Client: The target is a low-complexity protein from a Poribacteria bacterium.

Target sequence: MARAPQRVKIQPWSVLRFARLREADLSGSDLRFAVLRYADLSQAVLADANLSGAELFGARLCGSDLSGADAREADVRQADLRDATLDGVRFQGAKYDDGSIFPDGFDPAENAMTRVPSPWARGGAGA

Starting binder: QPFSPELAREIAEEIVKRMKELGSTQMNDALDILSAIIAEQGLDLTADDKDEVFDEYFAIRAAQ

Consultant: All structures and binding effects discussed here are predicted, not measured.

Client: What do the binder mutations T25E, K50L and D51L do?

Consultant: Together they are predicted to be very harmful. In the starting binder's third helix, Asp51 forms salt bridges with target Arg17 and Arg37, and Lys50 rests against target Phe18; Thr25, in a loop, has no steady contact. The candidate cannot be placed reliably, so losing the negative charge at 51 is only a plausible cause.

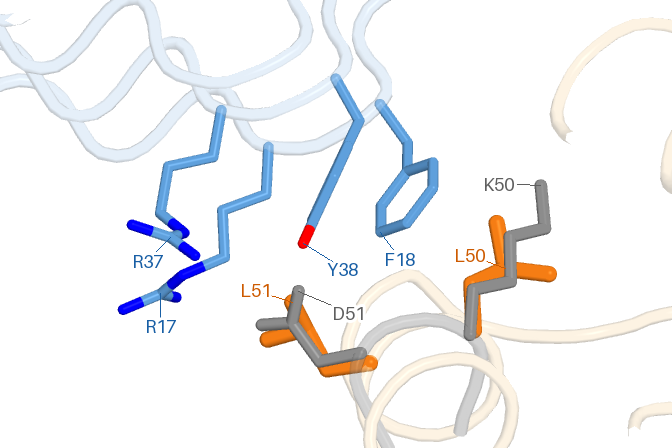
D51L and K50L near target Arg17, Phe18, Arg37 and Tyr38, with old side chains gray, new ones orange and target residues blue. Here and below, any dashes link polar atoms that lie close in one sampled model; a bond that most other predictions lack is treated as absent in the text.

Client: What about D51N with F58Y?

Consultant: The predicted effect is strongly negative. Asparagine keeps aspartate's shape without its charge, and tyrosine adds a hydroxyl where binder Phe58, also in helix 3, meets target Phe57 and Trp120. Either could matter, and no dependable bound structure emerges.

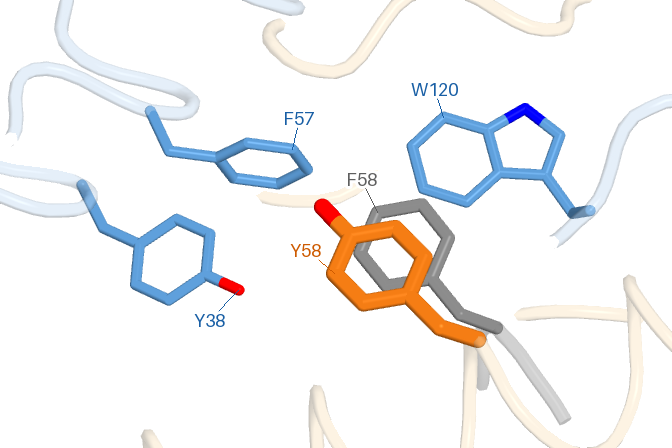
F58Y beside target Tyr38, Phe57 and Trp120.

Client: And A47K with F58Y?

Consultant: That pair is computed to be unfavorable. Binder Ala47, in helix 3, lies against target Arg17, which might repel a lysine. The new contacts are uncertain, however, and F58Y may share the blame.

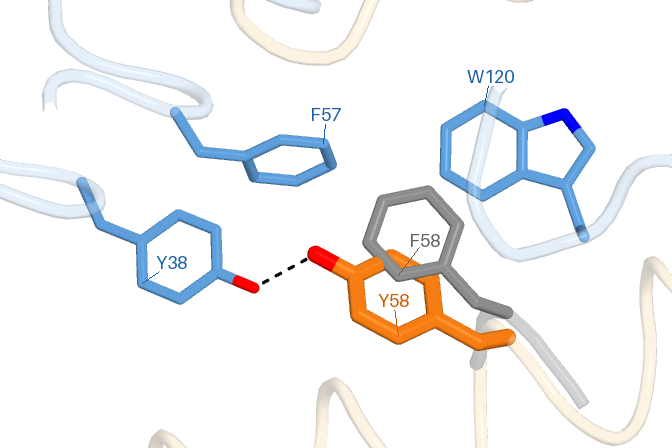
F58Y with target Tyr38, Phe57 and Trp120 around it.

Client: How do F54Y, F58Y and R61M fare?

Consultant: Predicted affinity is lower. Along binder helix 3, Phe54 sits against target Phe18 and Tyr38, while Arg61 only grazes target Trp120. Burying new hydroxyls without hydrogen-bond partners could be costly, but the candidate's placement is too uncertain to tell.

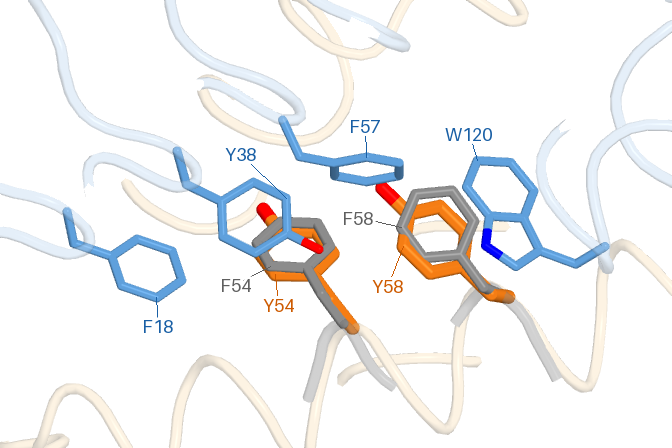
F54Y and F58Y among target Phe18, Tyr38, Phe57 and Trp120.

Client: What happens with M27Q, K50L and F58V?

Consultant: They are predicted to destabilize the complex greatly. Binder Met27, in helix 2, contacts target Tyr38 and Gly58. Glutamine is more polar, and valine at 58 lacks a ring to reach the target's aromatics. Poorer hydrophobic packing is a reasonable guess, without a trustworthy structure to support it.

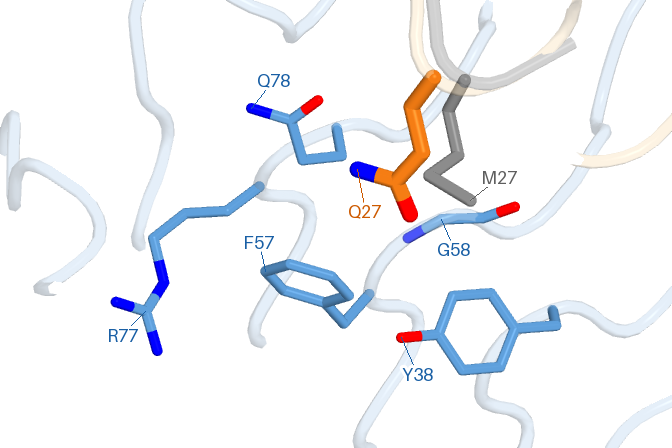
M27Q, overlaid on the earlier design's pose, near target Tyr38, Phe57, Gly58, Arg77 and Gln78.

Client: And D32V with D51M?

Consultant: This is computed to be highly unfavorable, so the starting binder remains the best design so far. Its Asp32, in helix 2, pairs with target Arg60, as its Asp51 does with target Arg17 and Arg37. The new arrangement is unresolved, but neither valine nor methionine can form a salt bridge.

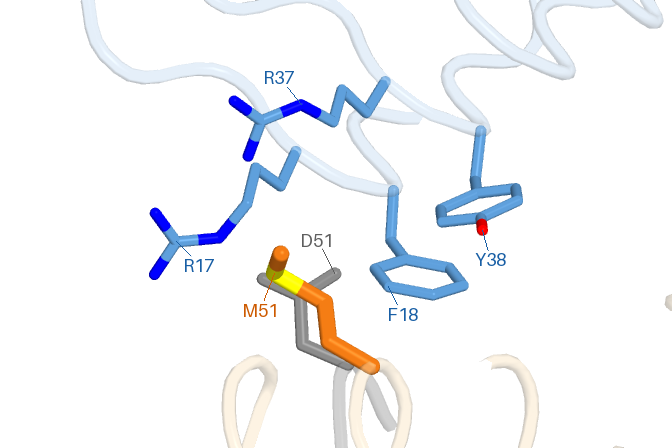
D51M near target Arg17, Phe18, Arg37 and Tyr38.

Client: What do K50M and F58W do?

Consultant: They are predicted to be helpful, and both carry forward. Binder Trp58 keeps the contacts with target Phe57 and Trp120, reaches target Gln78 and hydrogen-bonds to target Tyr38. Its larger ring, with an NH donor, seems suited to this aromatic patch. Binder Met50 meets target Phe18 as lysine did, without the charge, and may also contribute.

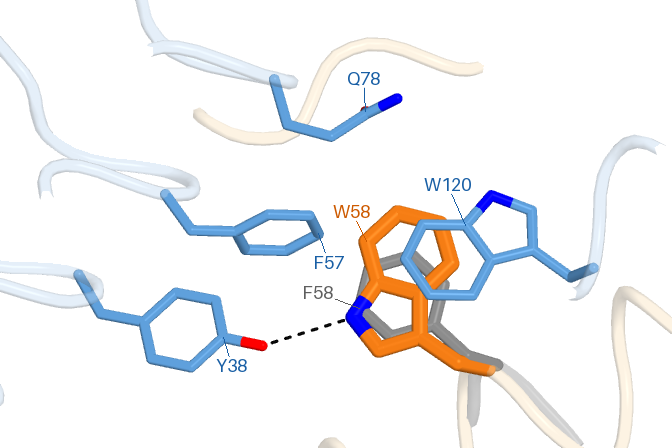
F58W among target Tyr38, Phe57, Gln78 and Trp120.

Client: On that design, what about Q26I, D51E and R61Q?

Consultant: The predicted effect is positive, making this the best design so far. Binder Glu51 preserves the salt bridges to target Arg17 and Arg37 with a longer side chain. In the binder's loop, Ile26 replaces glutamine against target Ile101, plausibly a better hydrophobic match. Position 61 has no steady contact before or after. No mutation can be credited alone.

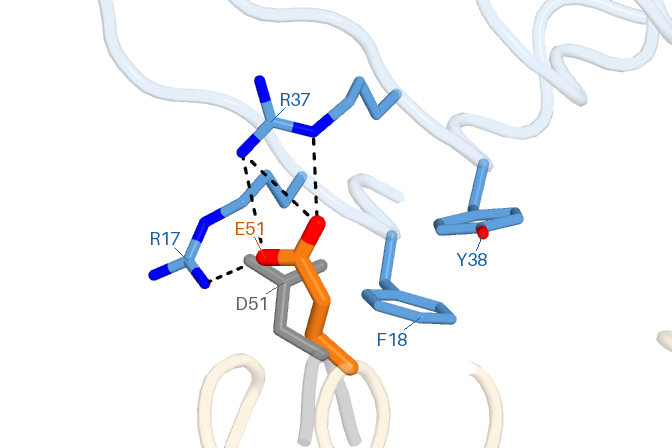
D51E beside target Arg17, Phe18, Arg37 and Tyr38.

Client: How about A47P and E51L?

Consultant: They are predicted to destabilize the complex. Binder Leu51 lies against target Arg17, Phe18 and Tyr38, but that apparently cannot replace the salt bridges. Binder Pro47 only brushes target Arg17 and Phe18, and binder Asn28 loses its packing against target Asp80.

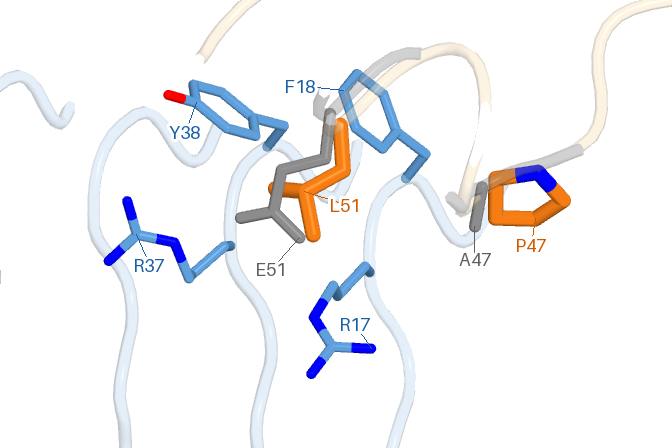
E51L and A47P near target Arg17, Phe18, Arg37 and Tyr38.

Client: What follows from N28M and L34M, both in helix 2?

Consultant: Lower predicted affinity. Binder Asn28 hydrogen-bonds with target Arg60 and Asp80; methionine still touches them but loses those bonds, including the backbone one. Binder Leu31 also loses contact with target Arg60. Closer packing of binder Met34 against target Phe18 seems insufficient to compensate.

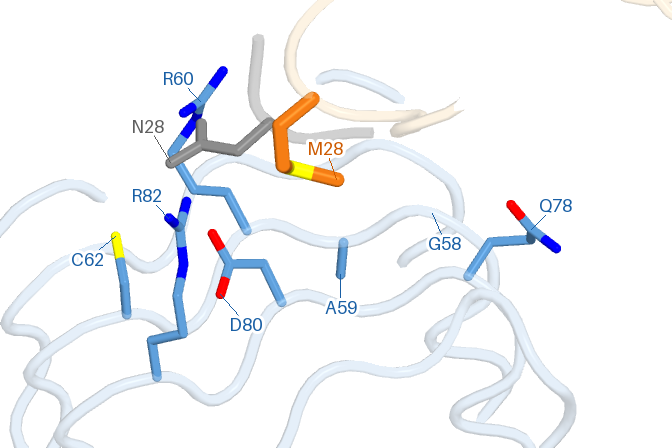
N28M near target Arg60, Gln78, Asp80 and Arg82.

Client: And N28R with A47V?

Consultant: That candidate is predicted to be very harmful. The hydrogen bonds again disappear, and binder Arg28 brings a positive charge close to target Arg60, so repulsion probably adds to the cost. Binder Val47 keeps alanine's contact with target Arg17.

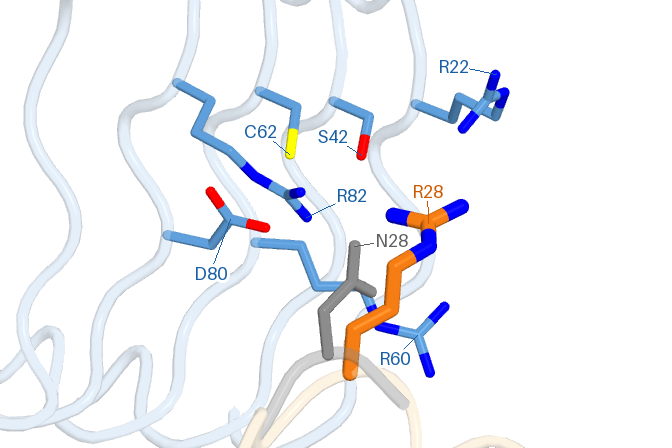
N28R near target Arg22, Arg60, Asp80 and Arg82.

Client: What about M27F, A47G and Q61R?

Consultant: Their predicted effect is sharply negative. Binder Phe27 retains target Tyr38 and Gly58 but loses the contact methionine has with target Gln78 in the best design so far. Binder Gly47 gives up target Arg17 and scarcely reaches target Phe18, while position 61 stays unengaged. These modest losses do not fully explain so large a drop.

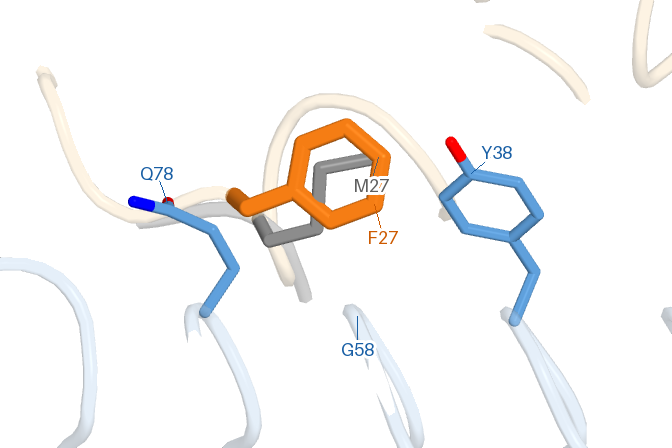
M27F beside target Tyr38, Gly58 and Gln78.

Client: How do W58P and A62L fare?

Consultant: They are computed to be unfavorable. Binder Pro58 trades tryptophan's hydrogen bond and aromatic neighbors for target Pro119, and proline may distort helix 3. Binder residue 62 shifts from target Trp120 to Arg122. New contacts, from binder Met27 and Ala30 to target Trp120 and from binder Glu51 to target Tyr38, apparently fall short of compensating.

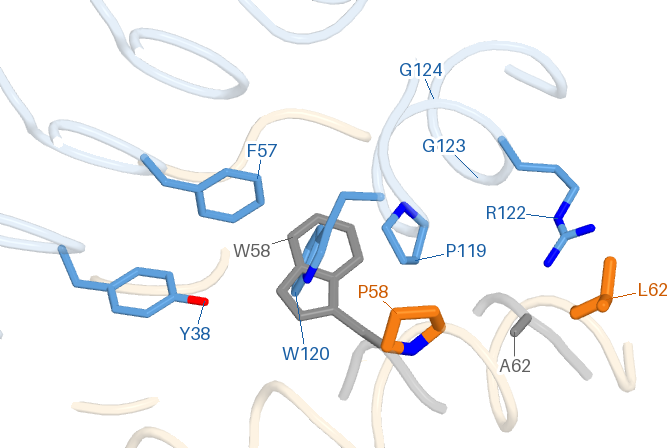
W58P and A62L near target Tyr38, Phe57, Pro119, Trp120 and Arg122.

Client: What do I26L, L34F and A47I do?

Consultant: Predicted affinity is lower. Binder Leu26 hardly reaches target Ile101, suggesting that shape matters there as well as hydrophobicity. Binder Phe34 only skims target Phe18, as leucine did. Binder Ile47 keeps target Arg17 and adds Phe18, so an added contact does not guarantee a better candidate.

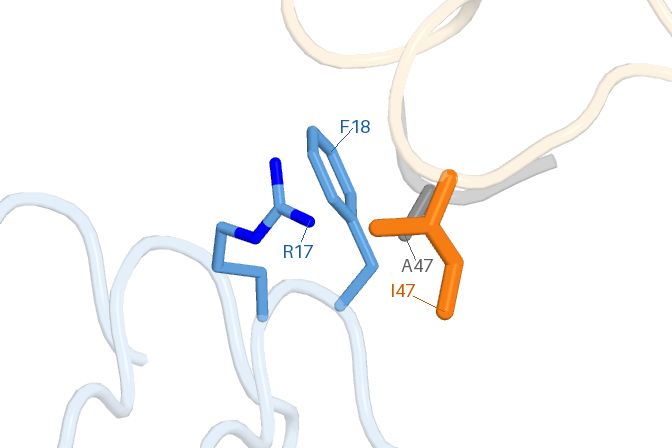
A47I beside target Arg17 and Phe18.

Client: And M27I with L31Q?

Consultant: These are predicted to be harmful. Binder Ile27 keeps only glancing contact with target Tyr38, Gly58 and Gln78, perhaps lacking methionine's reach. Binder Gln31 stays against target Tyr38 and hydrogen-bonds to its backbone, but gives up leucine's contacts with target Phe18 and Arg60. The lost packing probably outweighs the new bond.

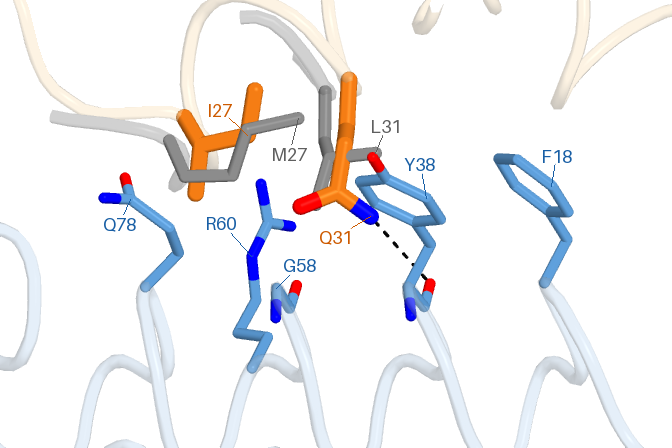
L31Q and M27I among target Phe18, Tyr38, Gly58, Arg60 and Gln78.

Client: What about T25V, N28S and F54L?

Consultant: They are predicted to stabilize the complex, and all are kept. Binder Ser28 retains the backbone hydrogen bond to target Arg60 and still touches target Asp80, though asparagine's other hydrogen bonds are gone. Binder Leu54 keeps target Phe18 and Tyr38, which binder Glu51 now also contacts, possibly because leucine leaves more room. Position 25 still has no steady partner. The contacts do not reveal which mutation drives the gain.

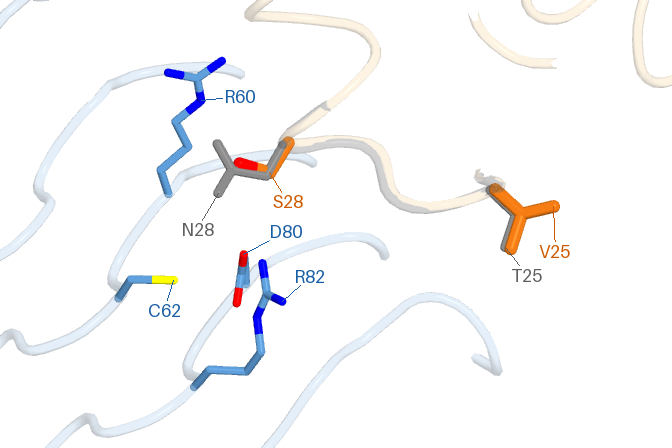
N28S and T25V with target Arg60, Cys62, Asp80 and Arg82.

Client: Which design is best overall?

Consultant: That last candidate, whose predicted affinity is much higher than the starting binder's. It carries T25V, Q26I, N28S, K50M, D51E, F54L, F58W and R61Q.

Final sequence: QPFSPELAREIAEEIVKRMKELGSVIMSDALDILSAIIAEQGLDLTADDMEEVLDEYWAIQAAQ

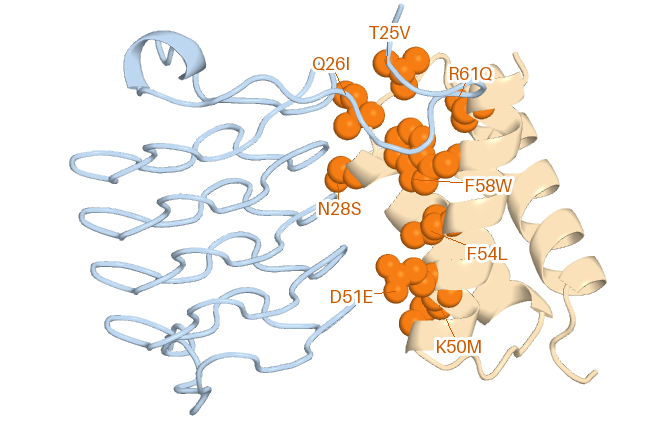
The whole final complex, with the target pale blue, the binder pale orange and side chains that differ from the start as orange spheres.

Client: What does this target want from a binder?

Consultant: Its loops present arginines beside aromatic rings, and the predictions favor matching these with acids and hydrophobic side chains. Binder position 51 is the clearest case for an acid, facing target Arg17 and Arg37: every candidate without one fares worse, though always alongside other mutations. Binder Asp48 and Asp32 add salt bridges to target Arg17 and Arg60, respectively.

For packing, the predictions favor binder Trp58 against target Tyr38, Phe57 and Trp120, and binder Ile26 against target Ile101. The binder's Met27, Leu31, Met50 and Leu54 cover the patch around target Phe18 and Tyr38. Position 28 appears to suit a small polar residue that preserves the backbone hydrogen bond to target Arg60, and alanine remains at 47 and 62.

The predictions argue against long or positive side chains at binder position 28, glutamine at 31, proline at 58 and the tested replacements for Met27. Tyrosine and valine at 58 also appear only in losing candidates. Because the mutations come in groups, each preference remains an inference.